The target was VacJ from an unclassified Leptospira; the sequence used may represent a single domain of the protein. Its binding site combined exposed hydrophobic side chains, accessible backbone groups along strands and loops, and a strongly acidic stretch running from a loop into a helix.

Target sequence: MKVLKLRGNMSIINRSTIILFHKKPLIEWQNSIFPEDTMEYEEDFFQNDQAHVYLIPEFDFEENVDTWLKENYIHIFEDVLEDWCTNEALWPKNLTYAMFKDWFHINYQSMVLDTLDEPIIKDDDDDFFEDEED

Starting design, a 79-residue minibinder: SLSPEEQAQEEEDRAQLHRYLMKLFEQQAIQAGLLPSANDDPEENAKRFSKAGREAVVAAIRPTADAIVDQYFAELNAQ

The predicted pose of the binder on its target:
């Protein structure tokens, strides 16, 4: 059925996204806490699976993305740090928004498309999803 | 022929198309220099773009998006 020519390939969702690519300060931190397993920093955004992608709210005006990040960056920063090191004692102390912007290249994308017909599942509510799916 | 499920699906499909068109036209306006990009320096954006000017651009886009959505479903429903 041709009800959704736009949808014939994908559906837009009510979110936007940021893509975080780490910059040199993150690698310097990793090397400081794991000196026997050091890495060189390479600006290679397209050849590895090390970017972090986060769904964030839609914004009527894109300048409001920075305002939102100022209020919400800490949990994102901590999520990335945990991916690199689960021992919080080794994390940098006193995280700031200035540090967040220094440690990451932040790319904003307003258009997020879902290619599947099924709802997005959030694993923290699995019991309720089973009942609703029936 | 006029099932409630078919009406609800069309309303959802209209909202999807409208959301897509608004984002597309806003992206085109950014490329044309009429709206700021979140990927640019926020301080420079604040110097070059006023809130009222941004609102006016979006308001100018909306009737075109509305018309495209209405035309698309009028044609689809006429078979």
């Amino acid at each position: 059925m041709k009800v959704l020519k736009l949808r014939g390939n994908m559906s837009i969702i009510n979110r936007s996204t940021i893509i975080l690519f780490h910059k040199k300060p993150l690698i310097e931190w990793q090397n400081s806490i794991f000196p026997e397993d050091t890495m060189e920093y390479e600006e290679d955004f397209f050849q590895n699976d090390q970017a972090h992608v986060y769904l964030i709210p839609e914004f009527d005006f894109e300048e409001n993305v920075d305002t939102w990040l100022k209020e919400n960056y800490i949990h994102i920063f901590e999520d990335v740090l945990e991916d690199w090191c689960t021992n919080e004692a080794l994390w940098p102390k006193n995280l700031t928004y200035a540090m967040f912007k220094d440690w990451f290249h932040i790319n904003y994308q307003s258009m997020v498309l879902d290619t599947l017909d099924e709802p997005i599942i959030k694993d923290d509510d699995d019991d309720f999803f089973e009942d609703e799916e029936d | 022929s006029l099932s409630p499920e078919e009406q609800a699906q069309e309303e959802e499909d209209r909202a999807q198309l409208h959301r897509y068109l608004m984002k597309l036209f806003e992206q085109q306006a950014i490329q044309a220099g009429l709206l700021p990009s979140a990927n640019d320096d926020p301080e420079e954006n604040a110097k070059r773009f006023s809130k009222a000017g941004r609102e006016a651009v979006v308001a100018a886009i909306r009737p075109t998006a509305d018309a495209i959505v209405d035309q698309y479903f009028a044609e689809l429903n006429a078979q």

In the starting model, the binder's first helix lay across target Ile12, Glu58, Ser110 and Met111. The following loop met target Glu62, Val65 and Tyr108, and the third helix reached target Phe61 and Glu63. All structures and effects on binding described here came from computation rather than experiment. Each step made one or more swaps in the parent sequence, the best binder up to that point, and was judged against it.

## Step 1: Lys23Glu

Lys23Glu was computed to be strongly unfavorable. In the first helix, Lys23 had formed a salt bridge with target Glu58, hydrogen-bonded to the backbone of target Arg15 and Ser110, and rested against target Ile12 and Met111. The variant could not be placed reliably on the target. Glutamate cannot donate those hydrogen bonds and would face a like charge, which probably explained the loss.

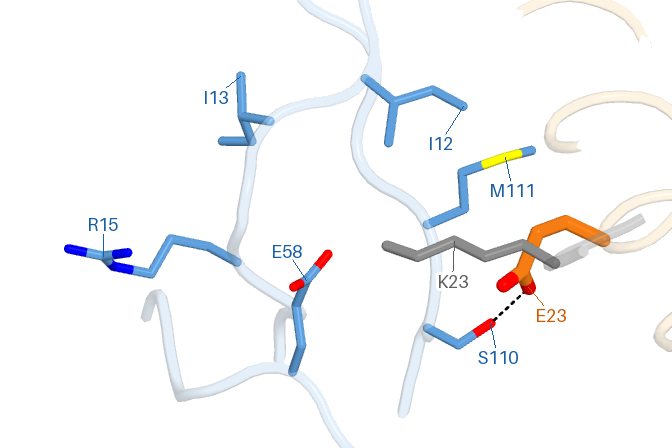
Lys23Glu, with the old side chain in gray, the new one in orange, and target residues including Arg15, Glu58 and Ser110 in blue. Only one of the repeated predictions is pictured each time, with dashes for its possible hydrogen bonds; the description keeps to bonds found in a majority of the models.

## Step 2: Arg19Phe

The Arg19Phe swap was computed to be unfavorable. One helical turn from Lys23, Arg19 had lain against target Ile12 and paired with target Glu58. With phenylalanine, no dependable binding arrangement emerged, suggesting that a nonpolar ring was a poor neighbor for that carboxylate.

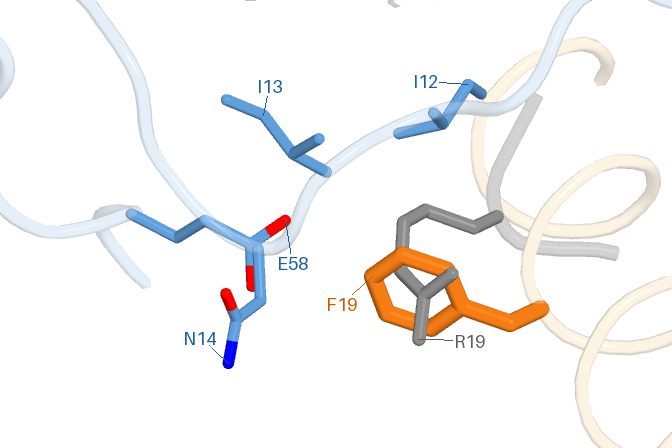
Arg19Phe beside target Ile12, Asn14 and Glu58.

## Step 3: Asp40Asn/Arg54Ala

Together, Asp40Asn/Arg54Ala were computed to be unfavorable. Asp40, in the binder's loop, had made no consistent contact, whereas Arg54, in the third helix, had touched target Phe61 and formed a salt bridge with target Glu63. The variant's position on the target was uncertain, and the effect could not be assigned to either swap.

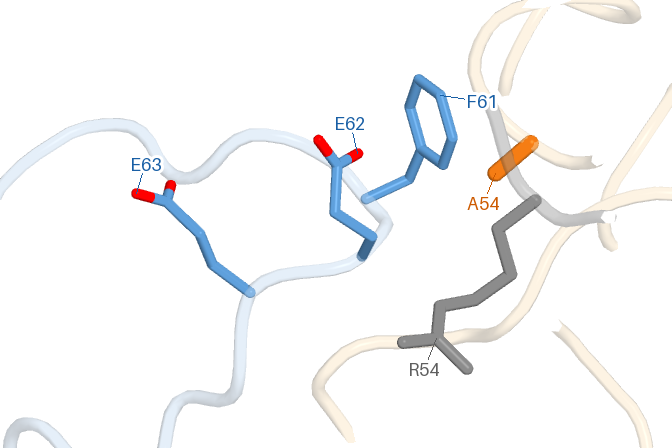
Arg54Ala with target Phe61, Glu62 and Glu63.

## Step 4: Glu26Lys

Glu26Lys was computed to be strongly favorable. The glutamate, in the first helix, had lacked a steady partner, while the lysine donated a hydrogen bond to the backbone of target Asp60. Reversing the charge probably also replaced repulsion with attraction beside the target's acidic stretch. This variant became the parent sequence.

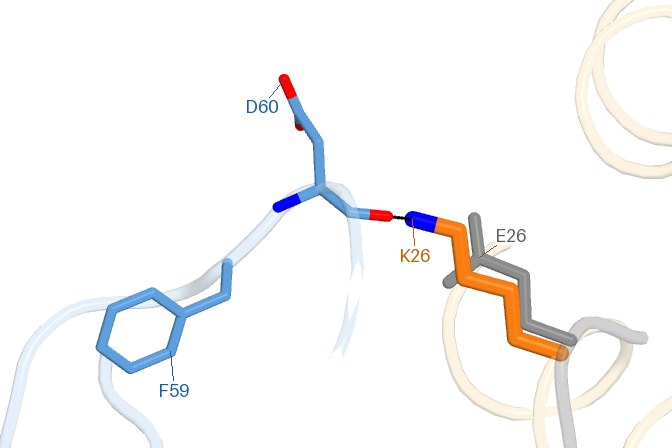
Glu26Lys next to target Phe59 and Asp60.

## Step 5: Arg19His

The computed effect of Arg19His was neutral. Like arginine, histidine sat against target Ile12 and Asn14, and it replaced the salt bridge to target Glu58 with a hydrogen bond. Set beside the phenylalanine result, this suggested that a polar partner for the carboxylate mattered more than a full charge. The parent sequence kept Arg19.

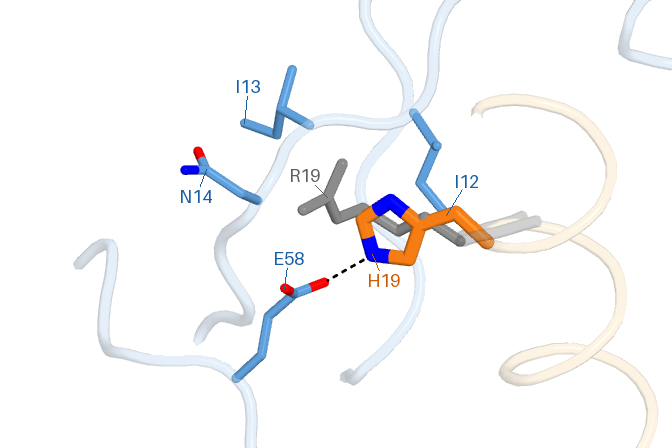
Arg19His among target Ile12, Asn14 and Glu58.

## Step 6: Tyr20Leu/Arg54Tyr

The pair Tyr20Leu/Arg54Tyr was computed to be unfavorable. In the first helix, Leu20 kept the tyrosine's contacts with target Ile12 and Met111 but exchanged target Leu6 and Leu113 for Arg7. Tyr54 stayed on target Phe61 and hydrogen-bonded to the backbone of target Asp60, giving up the salt bridge to Glu63.

The binder also shifted, breaking the links from its Arg19 to target Glu58 and from its Lys23 to the backbone of target Arg15. Those losses may have outweighed the new contacts, although neither swap was tested alone.

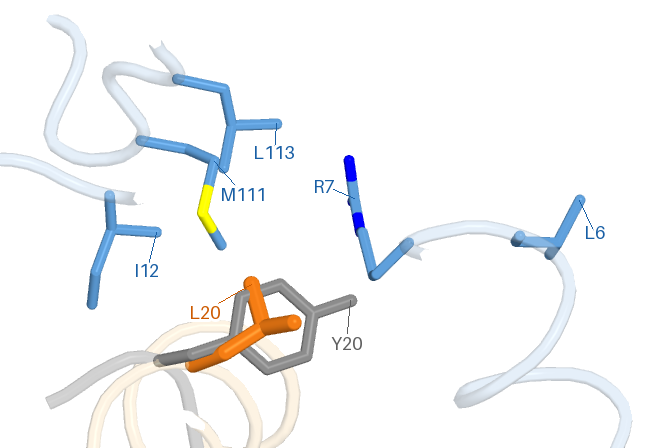
Tyr20Leu with target Leu6, Arg7, Ile12, Met111 and Leu113.

## Step 7: Gln16Leu/Ala38Val

An unfavorable effect was computed for Gln16Leu/Ala38Val. Leu16, in the first helix, touched target Leu4 and Ile12 but could not reproduce the glutamine's hydrogen bond to the Ile12 backbone. In the binder's loop, Val38 remained against target Glu62, Val65 and Tyr108, yet its backbone no longer bonded to Glu62. Binder Pro42 also left target Asp66. Either swap could have been responsible, since each cost a hydrogen bond.

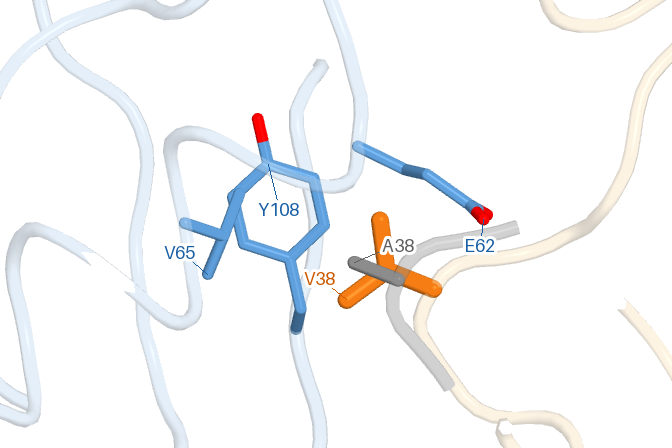
Ala38Val facing target Glu62, Val65 and Tyr108.

## Step 8: Lys23Gln

Lys23Gln was computed to be unfavorable. Glutamine still touched target Ile12 and Met111 and hydrogen-bonded to target Ser110, but the salt bridge to target Glu58 and the bonds to the target backbone disappeared. The penalty was milder than with glutamate, consistent with a site that preferred a positive charge and tolerated a negative one least.

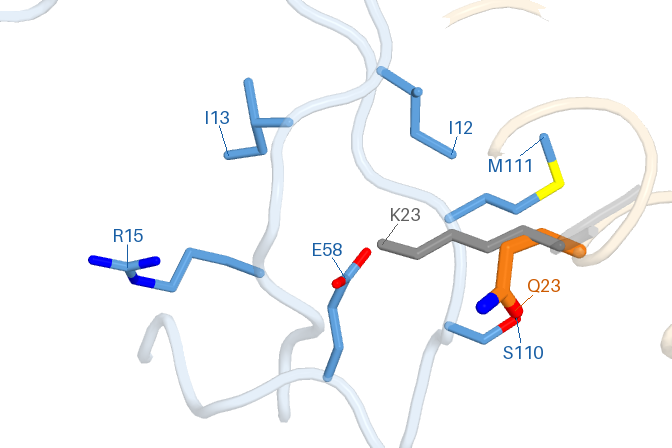
Lys23Gln with target Ile12, Arg15, Glu58, Ser110 and Met111.

## Step 9: Ala8Glu

Ala8Glu was computed to make essentially no difference and was not retained. Neither side chain engaged the target from this position early in the first helix, so the added charge presumably faced solvent.

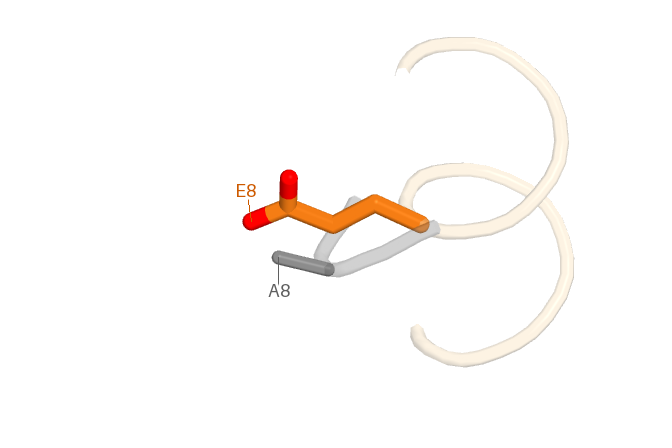
Ala8Glu, with no target residue near enough to be drawn.

## Step 10: Arg54Thr

The swap Arg54Thr was computed to be favorable and entered the parent sequence. Threonine only grazed target Phe61 and Glu63, where arginine had packed against both and formed a salt bridge with the glutamate. The contacts did not explain the gain, but they indicated that this salt bridge was dispensable.

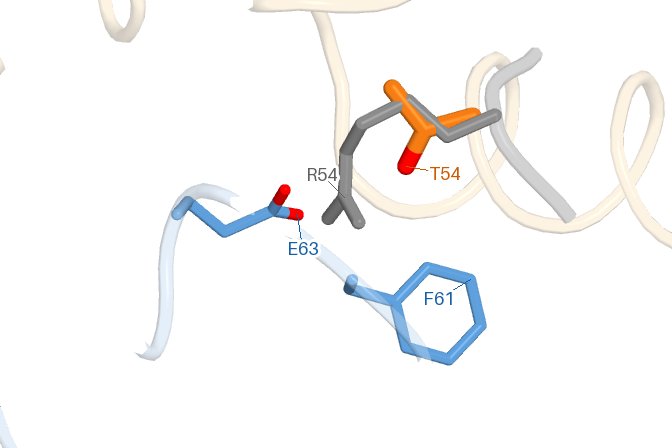
Arg54Thr near target Phe61 and Glu63.

## Step 11: Asn39Met

For Asn39Met, the computed effect was strongly unfavorable. Asn39, in the binder's loop, had rested on target Tyr108 and hydrogen-bonded to its backbone. Methionine touched target Val65 and Tyr108 without that bond, and the binder moved. Its Lys51 gained a salt bridge to target Glu62, but its Gln16 and Arg19 lost their polar links to target Ile12 and Glu58, respectively. The asparagine therefore seemed to help hold the wider interface in register.

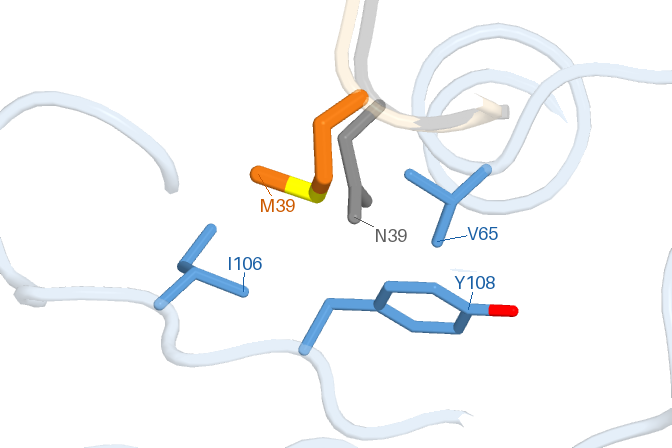
Asn39Met with target Val65, Ile106 and Tyr108, the old binder superimposed on the new pose.

## Step 12: Ala15Glu/Pro63Ala

Ala15Glu/Pro63Ala was computed to be favorable, and both swaps were carried forward. Neither position had a stable target contact before or after. Elsewhere, binder Lys23 gained a hydrogen bond to the backbone of target Ile13, and binder Thr54 settled onto target Phe61. Removing a proline may have regularized the third helix, or Glu15 may have steadied the first by pairing with binder Arg19; their contributions were not separated.

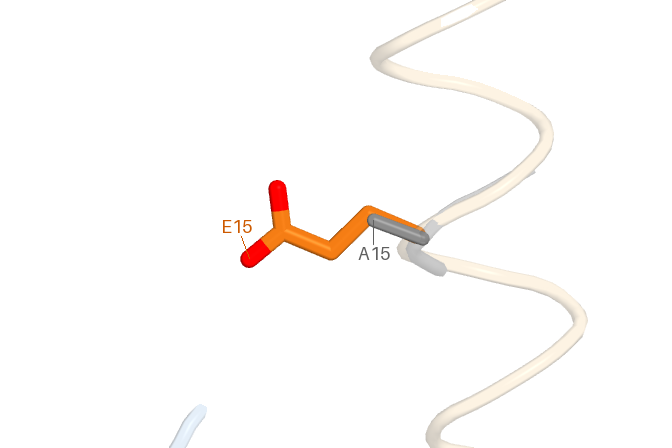
Ala15Glu, with no target residue within drawing range.

## Step 13: Tyr20Met/Asn39Tyr

In combination, Tyr20Met/Asn39Tyr were computed to be strongly unfavorable. Met20 kept contact with target Ile12 but lost target Met111, as did binder Gln27. Tyr39 preserved the hydrogen bond to the backbone of target Tyr108 and added one to target Gln109, while binder Lys26 gained a salt bridge to target Asp60. Poorer coverage of target Met111 or excess bulk in the loop may have outweighed these additions.

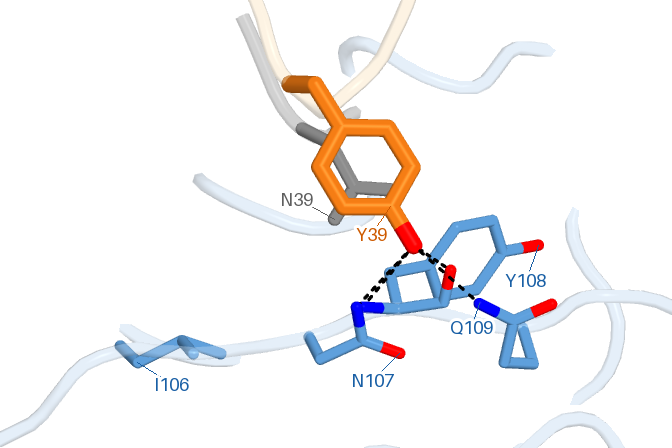
Asn39Tyr alongside target Ile106, Asn107, Tyr108 and Gln109.

## Step 14: Ala38Lys

Ala38Lys was computed to be highly unfavorable. Lysine retained the alanine's contacts with target Glu62, Val65 and Tyr108, including the backbone hydrogen bond, and reached target Asp66, which binder Pro42 no longer touched. These modest changes did not readily account for so large a penalty. A long, charged side chain may have fitted poorly against the valine and tyrosine, despite the acidic groups nearby.

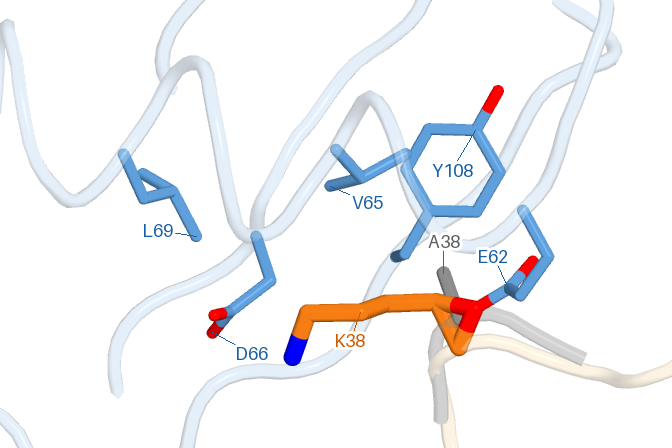
Ala38Lys with target Glu62, Val65, Asp66 and Tyr108.

## Step 15: Asp13Thr

Asp13Thr was computed to be neutral. In the parent sequence, this first-helix aspartate only brushed target Leu6, and threonine made no lasting contact. Binder Ile68 picked up target Val3 without evident benefit, and the swap was dropped.

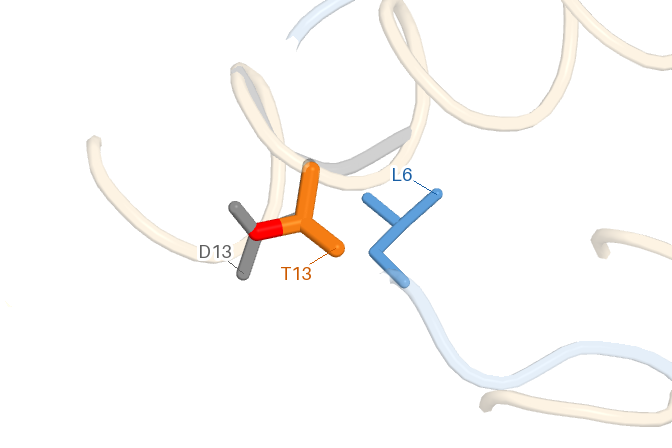
Asp13Thr near target Leu6.

## Step 16: Ala38Leu

A strongly unfavorable effect was computed for Ala38Leu. Leucine lay against target Val65 and Tyr108 but lost both the packing and the backbone hydrogen bond with target Glu62. Along with the lysine and valine variants, this pointed to a size limit, with alanine probably letting the loop sit close to the target.

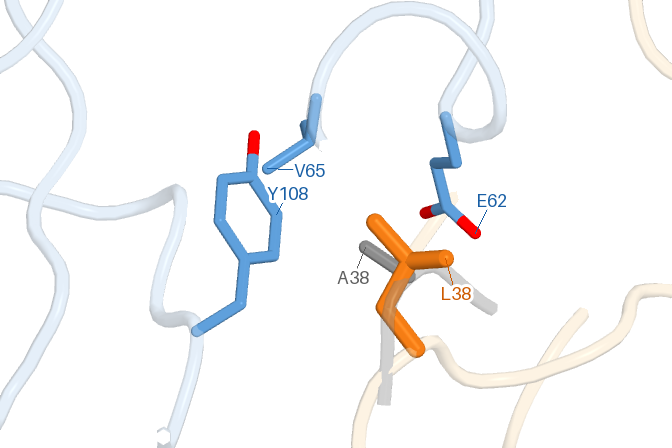
Ala38Leu beside target Glu62, Val65 and Tyr108.

## Step 17: Leu17Ile

The computed outcome of Leu17Ile was essentially unchanged, and the parent sequence kept leucine. From the first helix, Leu17 had packed against target Leu4 and Leu6, whereas isoleucine only skimmed Leu4. Close packing at this edge of the site apparently contributed little.

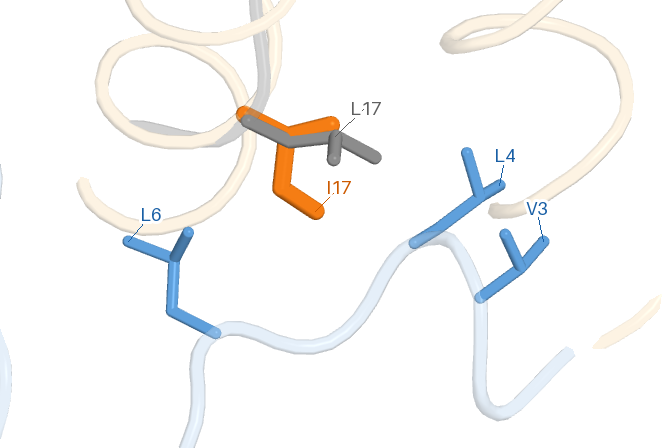
Leu17Ile with target Val3, Leu4 and Leu6.

## Step 18: Lys23Leu/Lys26Asn

Lys23Leu/Lys26Asn was computed to be strongly unfavorable. Leu23 still touched target Ser110 and Met111 but lost the salt bridge to target Glu58 and the hydrogen bonds to the backbone of target Ile13, Arg15 and Ser110. Asn26 scarcely reached target Asp60 and no longer bonded to it. The result agreed with earlier single swaps that favored lysine at each position, though the share of each was unknown.

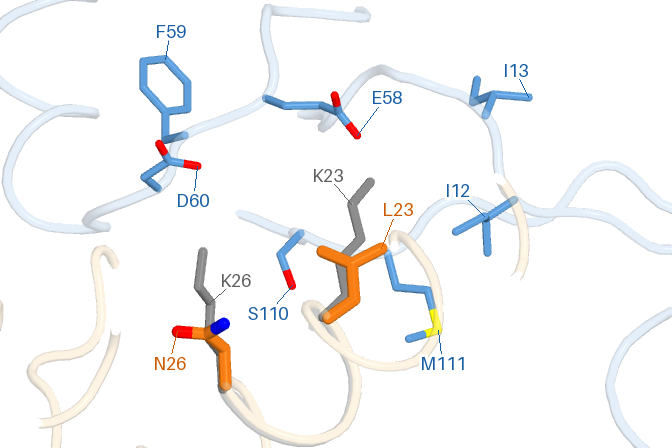
Lys23Leu/Lys26Asn with target Ile13, Glu58, Asp60, Ser110 and Met111.

## Step 19: Leu21Glu

Leu21Glu was computed to be neutral and was not adopted. Neither residue made steady contact from this first-helix position. Binder Gln16 gained contact with target Leu4, and binder Lys23 lost its bond to the backbone of target Ile13, with no clear net effect.

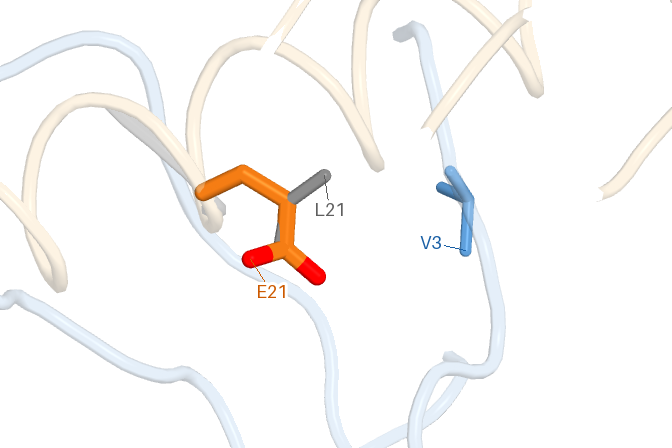
Leu21Glu near target Val3.

## The resulting design and the target's preferences

The best design was the parent sequence established in step 12. It carried Ala15Glu/Glu26Lys/Arg54Thr/Pro63Ala, was computed to be far more favorable than the start, and had a confidently predicted interface.

Final sequence: SLSPEEQAQEEEDREQLHRYLMKLFKQQAIQAGLLPSANDDPEENAKRFSKAGTEAVVAAIRATADAIVDQYFAELNAQ

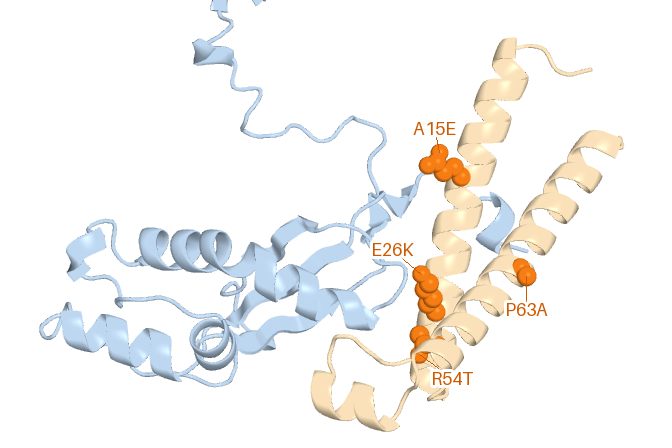
The final complex, with the target in pale blue, the binder in pale orange, and side chains that differ from the start as orange spheres.

The predictions favored a first helix that presented positive charges and hydrogen-bond donors to the target's acidic stretch and exposed backbone. Binder Lys23 was central, joining target Glu58 to nearby backbone groups, and binder Lys26 brought the largest gain, beside target Asp60. Position 19 accepted arginine or histidine as a polar partner for target Glu58. Binder Gln16 on the backbone of target Ile12, and binder Tyr20 over target Ile12 and Met111, also appeared worth keeping, although both were changed only in paired swaps.

In the binder's loop, the predictions favored a small alanine at position 38 and an asparagine at 39 bonded to the backbone of target Tyr108. The third helix covered target Phe61 with Thr54, Glu55 and Val58, threonine being preferred to arginine at 54, and its Arg62 paired with target Asp60. Binder positions 8, 13, 17 and 21 tolerated the swaps tried. The changes to avoid, by these predictions, were removing or reversing the charge at 23, placing an acid at 26, enlarging residue 38, and putting nonpolar side chains at 19 or 39.